Biochemist: The target is a bacterial GFA family protein: MAAGRCLCGGVRYEIAGELAQPIACHCSQCARTSGNFAAMAACKSEDLRLSAAETLRWYQSSENAQRGFCSRCGGNLFWKTVPGVETYVTVGTLDRPTGLRLSEHIYVGSKSDFYDLTDGLPQKHEW

The starting binder is a nanobody, numbered sequentially along its chain: EVQLVESGGGLVQPGGSLRLSCAASGFLYVIIGDSWVRQAPGKGLEWIGRINFIGEKKYNPSLKSLVTISRDNSKNTLYLQMNSLRAEDTATYYCARKVAIFPFGNRPRSGRSLYWGQGTTVTVSS

Co-folded model of the target and the binder:
Amino acid sequence: MAAGRCLCGGVRYEIAGELAQPIACHCSQCARTSGNFAAMAACKSEDLRLSAAETLRWYQSSENAQRGFCSRCGGNLFWKTVPGVETYVTVGTLDRPTGLRLSEHIYVGSKSDFYDLTDGLPQKHEW
Amino acid sequence: EVQLVESGGGLVQPGGSLRLSCAASGFLYVIIGDSWVRQAPGKGLEWIGRINFIGEKKYNPSLKSLVTISRDNSKNTLYLQMNSLRAEDTATYYCARKVAIFPFGNRPRSGRSLYWGQGTTVTVSS
Repeated sequence: MAAGRCLCGGVRYEIAGELAQPIACHCSQCARTSGNFAAMAACKSEDLRLSAAETLRWYQSSENAQRGFCSRCGGNLFWKTVPGVETYVTVGTLDRPTGLRLSEHIYVGSKSDFYDLTDGLPQKHEW
Repeated sequence: EVQLVESGGGLVQPGGSLRLSCAASGFLYVIIGDSWVRQAPGKGLEWIGRINFIGEKKYNPSLKSLVTISRDNSKNTLYLQMNSLRAEDTATYYCARKVAIFPFGNRPRSGRSLYWGQGTTVTVSS
């Protein structure tokens, strides 16, 4: 059972199921919310349990998508569509060791100019 | 069960306009892109355009001035507006939806799946 939290602990979660291997998203929204890009892993939303949610806030980042973040420390934890059955967790918020490996890069067409991708993983212009 | 159903086809005069609809239902996966494709009688598939997850549109350059794709997420419906129609635009028009697939337990990597509608026929004729 994987578990994670934001920096300050105001948001804590457990995942009672599988996590997909992470994808790195280089789109402009991920850049602005995560500072560079977002590495995120999907789980079934029904498997995600919040053990602390005191500081959890949701931002409607598009018509059908919401981003969960901690209002106290600013940590970005979650992305999901509404409606939807899957939630993506920011893998940096998971307790280590995660047992996960980055599997691909998406939205490399809008990637920021200040870094290169050199890991040999598949790169998609969009998703 | 997931479903895409096109509608709005029919007979239209040259120079006319038509709006096709694609009603989606049963999709609970992340929708990463929606597209329109057409097939004229006896011809192969011709890509018209798509709208991606973040709303960016891209069109076949040869059709760019004639078509507009839009999406109404509240109605779960994709649209194709076609203007200044010509006889060569006679075709069956299909919508397609690309989703992110996470096959927990038996697929270790994220995948993609493409779903198709049954098509709606447009005939441009006097």

Structural biologist: The structures, and whether each change helps or hurts binding, are computed predictions that no measurement has confirmed.

Biochemist: What does N52D do in the binder's CDR2?

Structural biologist: It makes a far poorer predicted binder, so the starting design remains the running best. N52 hydrogen-bonds to target E126, while the aspartate candidate has no reliably modelled binding position. Replacing a hydrogen-bond donor with a negative charge probably repels that glutamate.

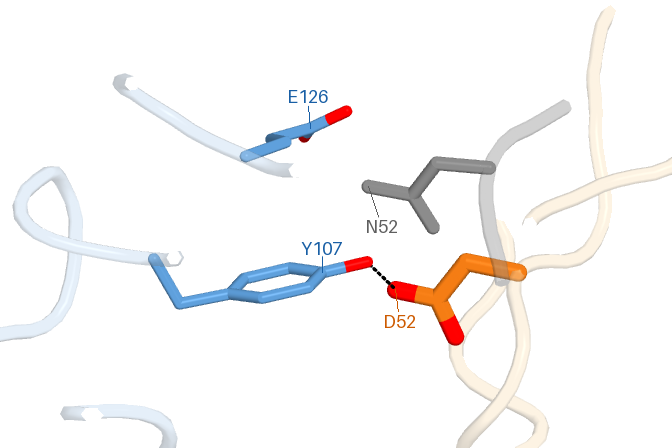
N52D beside target Y107 and E126, with the old side chain gray, the new one orange and target residues blue. The close-ups each come from a single predicted structure, whose polar contacts are dashed; the text follows the consensus of the predictions, so the two can differ.

Biochemist: And its neighbour, F53M?

Structural biologist: This candidate is a better predicted binder and becomes the running best. Phenylalanine rests against target A65, W79 and T81. Methionine keeps W79 and trades the other two for Y107 and W127, suggesting that a flexible hydrophobic chain fits more easily among these aromatic rings.

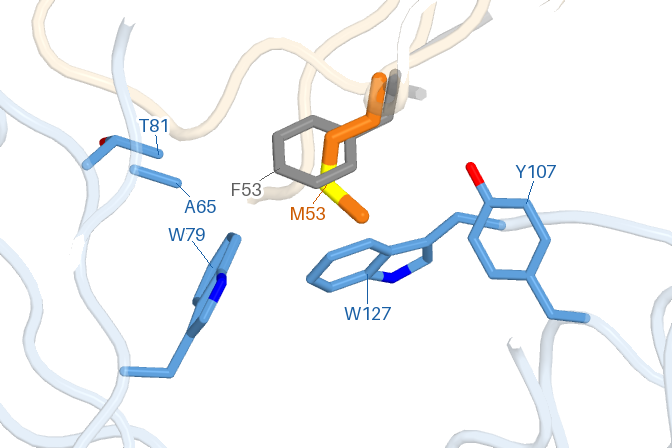
F53M among target A65, W79, T81, Y107 and W127.

Biochemist: What about adding N52D together with K98T in CDR3?

Structural biologist: The result is a much poorer predicted binder, and neither substitution is kept. Beforehand, N52 lies against target E126 and hydrogen-bonds to it, while K98 grazes target W127. Afterwards, no convincing complex emerges. N52D was damaging alone and may explain this, so the effect of K98T is unknown.

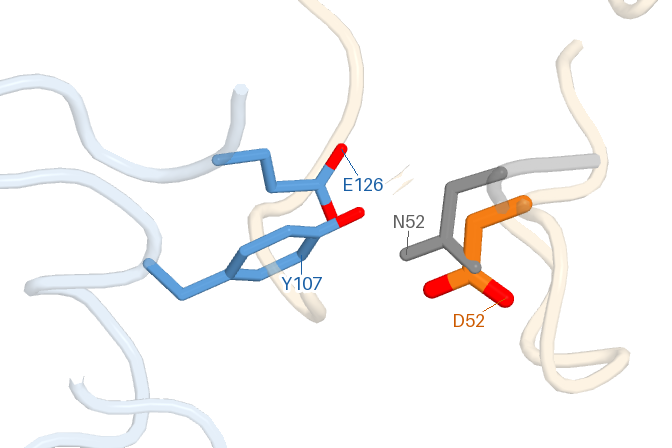
N52D near target Y107 and E126, with the candidate superimposed on the earlier design's pose.

Biochemist: How does F104Y in CDR3 fare?

Structural biologist: Predicted binding is about the same, so the running best stands. Phenylalanine only brushes target E18 and K44. Tyrosine sits more fully against K44, and binder Y29 gains contact with target E86, without any clear benefit.

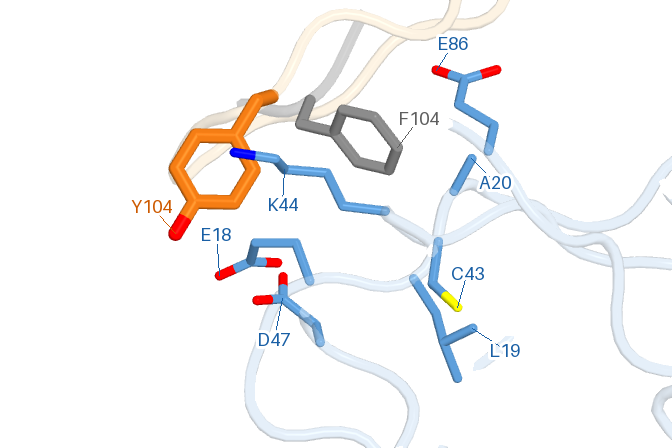
F104Y with nearby target residues including E18, K44 and E86.

Biochemist: Back in CDR2, what comes of I54F?

Structural biologist: It gives a better predicted binder and joins F53M in the running best. Isoleucine has no consistent partner, whereas phenylalanine meets target C27, Q29 and Y107. The larger ring seems to reach an unused patch, outweighing the loss of packing between binder N52 and target E126.

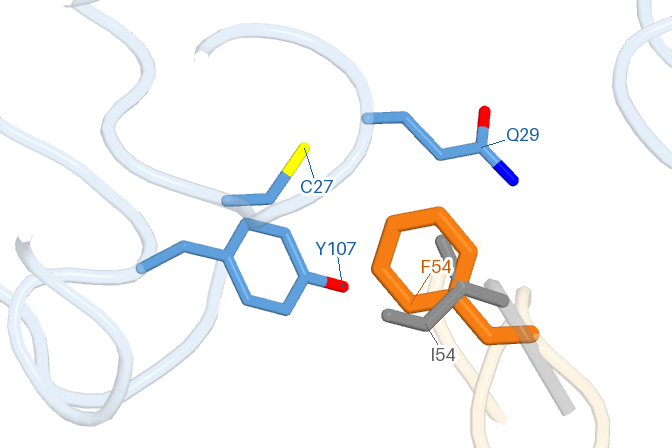
I54F beside target C27, Q29 and Y107.

Biochemist: And R112K in CDR3?

Structural biologist: That is a poorer predicted binder, so arginine stays. R112 forms a salt bridge with target E104, lies against K124 and W127, and hydrogen-bonds to the W127 backbone. Lysine keeps the charge but holds none of these contacts, perhaps because it lacks arginine's broad, flat hydrogen-bonding group. Elsewhere, binder Y29 and F104 gain contact with target E86 and A20, respectively, which does not rescue the candidate.

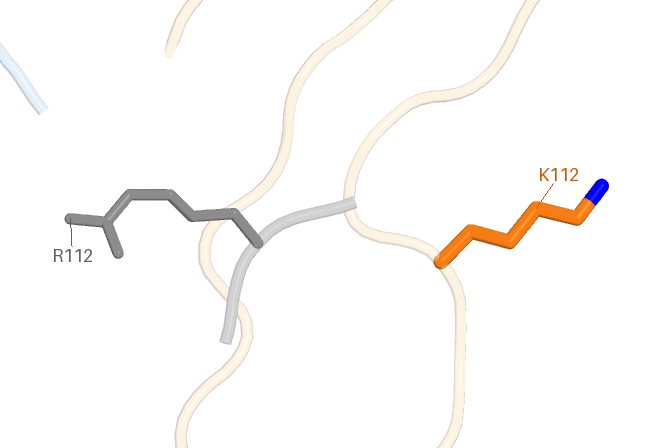
R112K with the old binder superimposed on the new pose and no target residue near enough to draw.

Biochemist: What happens with R109S in the same loop?

Structural biologist: The candidate is a comparable predicted binder and is not adopted. Arginine has no stable contact here, and serine merely skims target I23, S103 and E104, so little appears to be lost or gained.

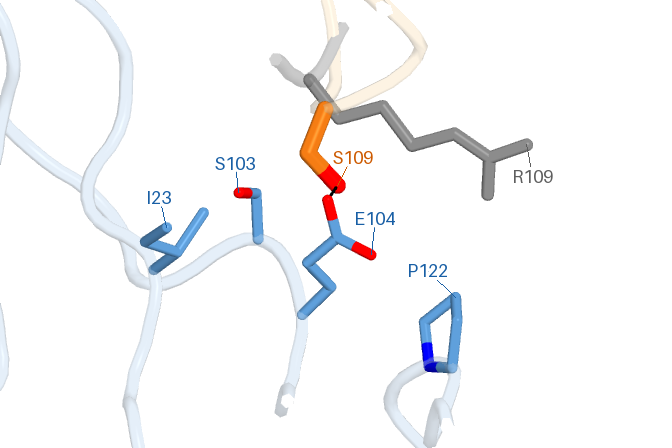
R109S near target I23, S103, E104 and P122.

Biochemist: How about M53L in CDR2?

Structural biologist: Predicted binding hardly moves, and methionine stays. Leucine retains target W79 and W127 but loses Y107. Meanwhile, binder N73 gains a hydrogen bond to target N64, and binder F102 meets target I23. Either aliphatic side chain seems acceptable beside the two tryptophans.

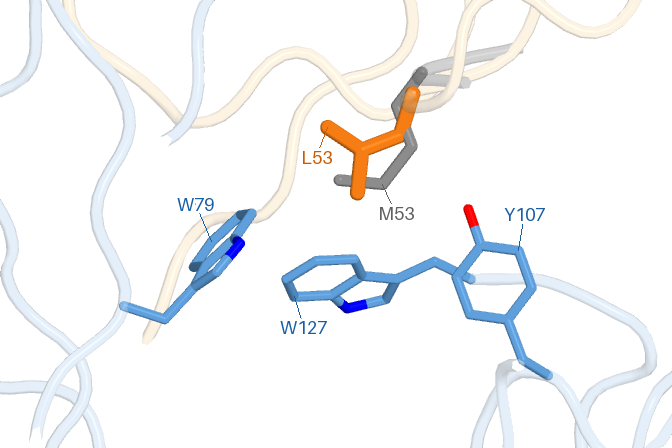
M53L among target W79, Y107 and W127.

Biochemist: What does I101V do in CDR3?

Structural biologist: It yields a similar predicted binder, leaving the running best unchanged. Both residues make only glancing contact with target E86, so the extra carbon of isoleucine probably matters little.

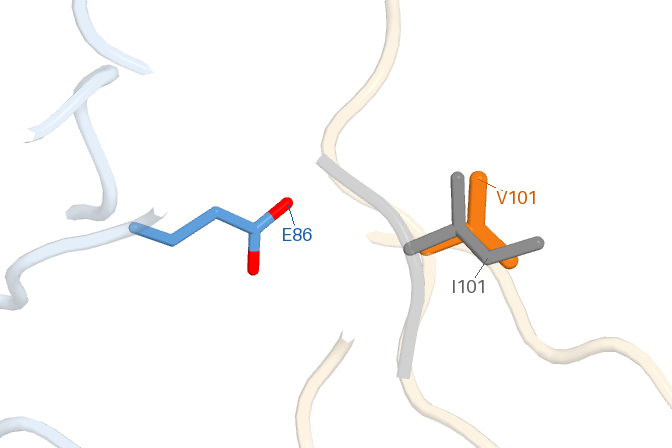
I101V beside target E86.

Biochemist: And L28Y in CDR1?

Structural biologist: Predicted binding is essentially level, so leucine remains. Both residues lean on target V85 and form a backbone-to-backbone hydrogen bond with it. That bond needs no particular side chain, which may explain the tolerance.

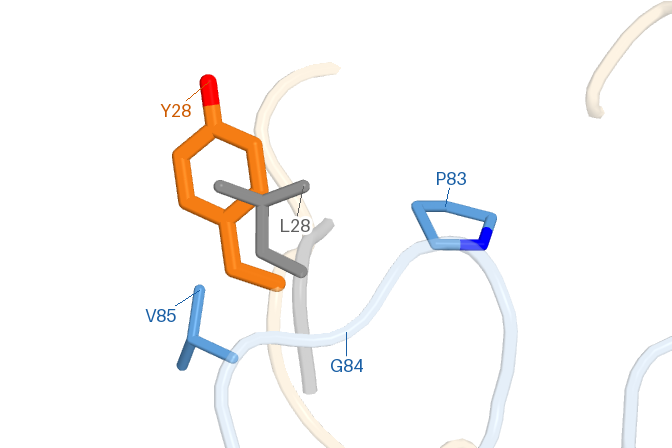
L28Y alongside target P83, G84 and V85.

Biochemist: What about V30W, also in CDR1?

Structural biologist: This is a far poorer predicted binder and is dropped. Valine nestles against target W79, T81 and W127, while the tryptophan candidate cannot be placed with confidence. A double ring is probably too bulky for that space.

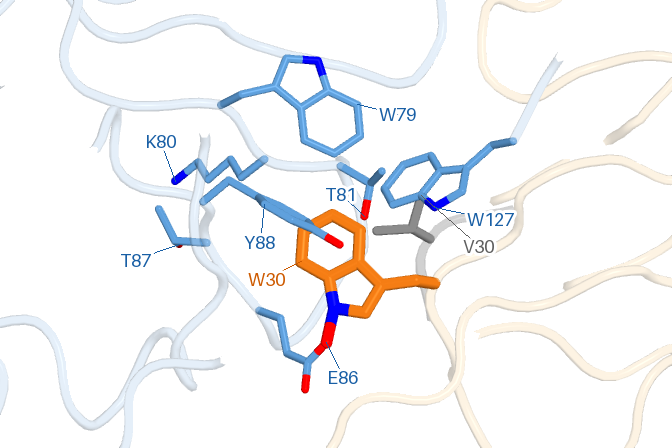
V30W amid target residues including W79, T81 and W127.

Biochemist: How do F102T and F104Y fare together in CDR3?

Structural biologist: They make a better predicted binder, and both enter the running best. Beforehand, F102 contacts target E18, A42, C43 and E86, with a backbone hydrogen bond to E86, while F104 has no lasting partner. Afterwards, T102 simply hydrogen-bonds to E86. Y104 takes over the packing against target E18, C43 and E86, and hydrogen-bonds to E86 and the K44 backbone.

The smaller threonine may make room for tyrosine, whose hydroxyl suits this polar patch. However, F104Y alone was neutral in an earlier design and F102T never appears alone, so the credit belongs to the pair.

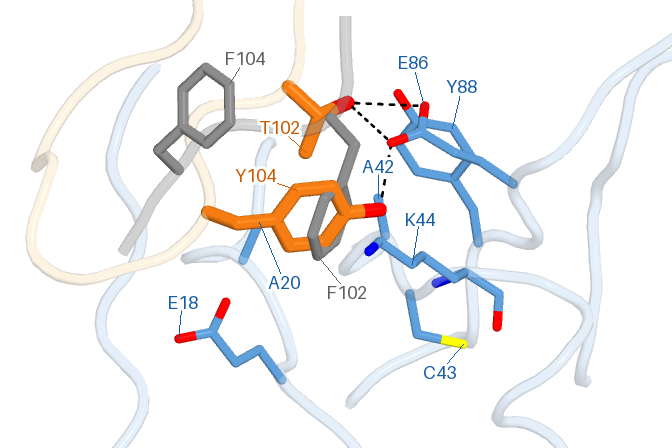
F102T and F104Y with target residues including E18, C43, K44 and E86.

Biochemist: What does R109S do on this background?

Structural biologist: Again it gives a comparable predicted binder and is left out. Arginine has no regular partner, and serine lightly touches target S103 and E104. Binder S110 gains a backbone hydrogen bond to target E104, with no evident advantage.

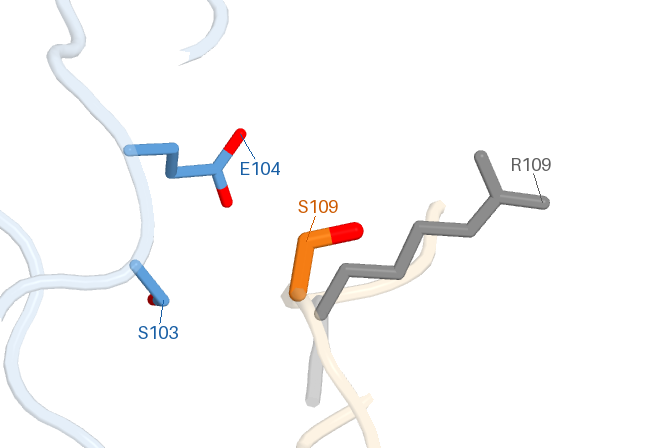
R109S near target S103 and E104.

Biochemist: And K98D in CDR3?

Structural biologist: The candidate is a much poorer predicted binder, so lysine is retained. In the running best, K98 hydrogen-bonds to the backbone of target W127, and with aspartate there is no dependable model of the complex. Aspartate cannot donate that bond, and its charge is plausibly unwelcome near target E126 and the end of the target chain.

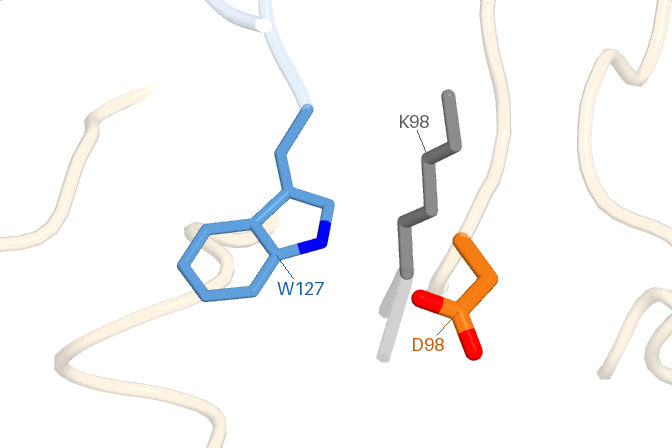
K98D beside target W127, with the candidate superimposed on the earlier design's pose.

Biochemist: What comes of R112Y?

Structural biologist: Predicted binding is about the same, and arginine stays. Tyrosine gives up the contacts with target E104, K124 and W127 and finds no steady replacement. Elsewhere, binder Y29 gains target V85 and E86, binder R109 gains target P122, and binder V30 loses target T81. Those gains may compensate, but lysine also lost arginine's contacts while the binder gained others, so the contacts do not clearly explain the different outcomes.

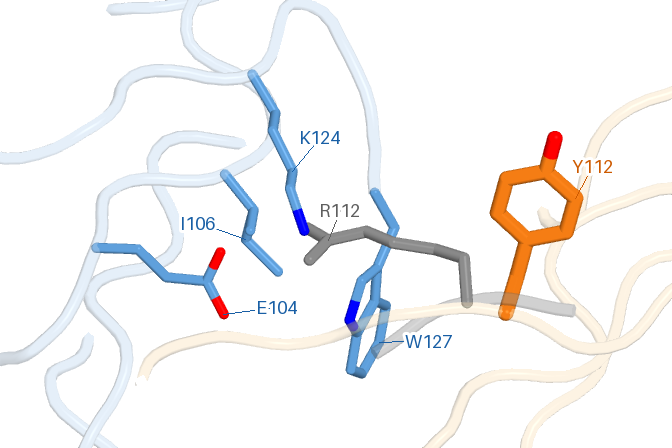
R112Y with target E104, I106, K124 and W127.

Biochemist: Which design is best overall?

Structural biologist: The one carrying F53M, I54F, F102T and F104Y. It is a far better predicted binder than the start, with a confidently modelled interface. Its sequence is: EVQLVESGGGLVQPGGSLRLSCAASGFLYVIIGDSWVRQAPGKGLEWIGRINMFGEKKYNPSLKSLVTISRDNSKNTLYLQMNSLRAEDTATYYCARKVAITPYGNRPRSGRSLYWGQGTTVTVSS

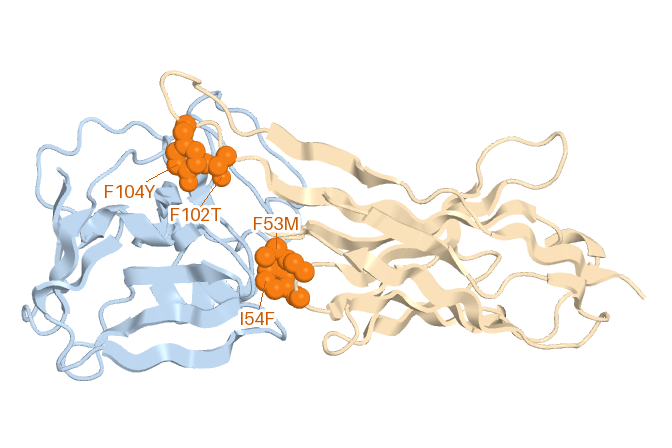
The whole final complex, with the target pale blue, the binder pale orange and side chains that differ from the start as orange spheres.

Biochemist: What does this target want from a binder?

Structural biologist: The predictions favor hydrophobic side chains of the right size around target W79, Y107 and W127. On the binder, that means a compact valine at 30, methionine or leucine at 53, and phenylalanine at 54 reaching toward target C27 and Q29. Binder I32 and A100 add packing against target W127. In CDR3, they favor threonine at 102 paired with tyrosine at 104, both hydrogen-bonding to target E86.

Near the target's acidic tail, they favor hydrogen-bond donors and positive charge: binder R50 pairs with target E126, binder N52 is best left uncharged, and binder K98 bonds to the target's W127 backbone. At binder 112, arginine engages target E104, although tyrosine is tolerated. Binder positions 28, 101 and 109 accept the substitutions tried. The choices to avoid are aspartate at 52 or 98, tryptophan at 30 and lysine at 112.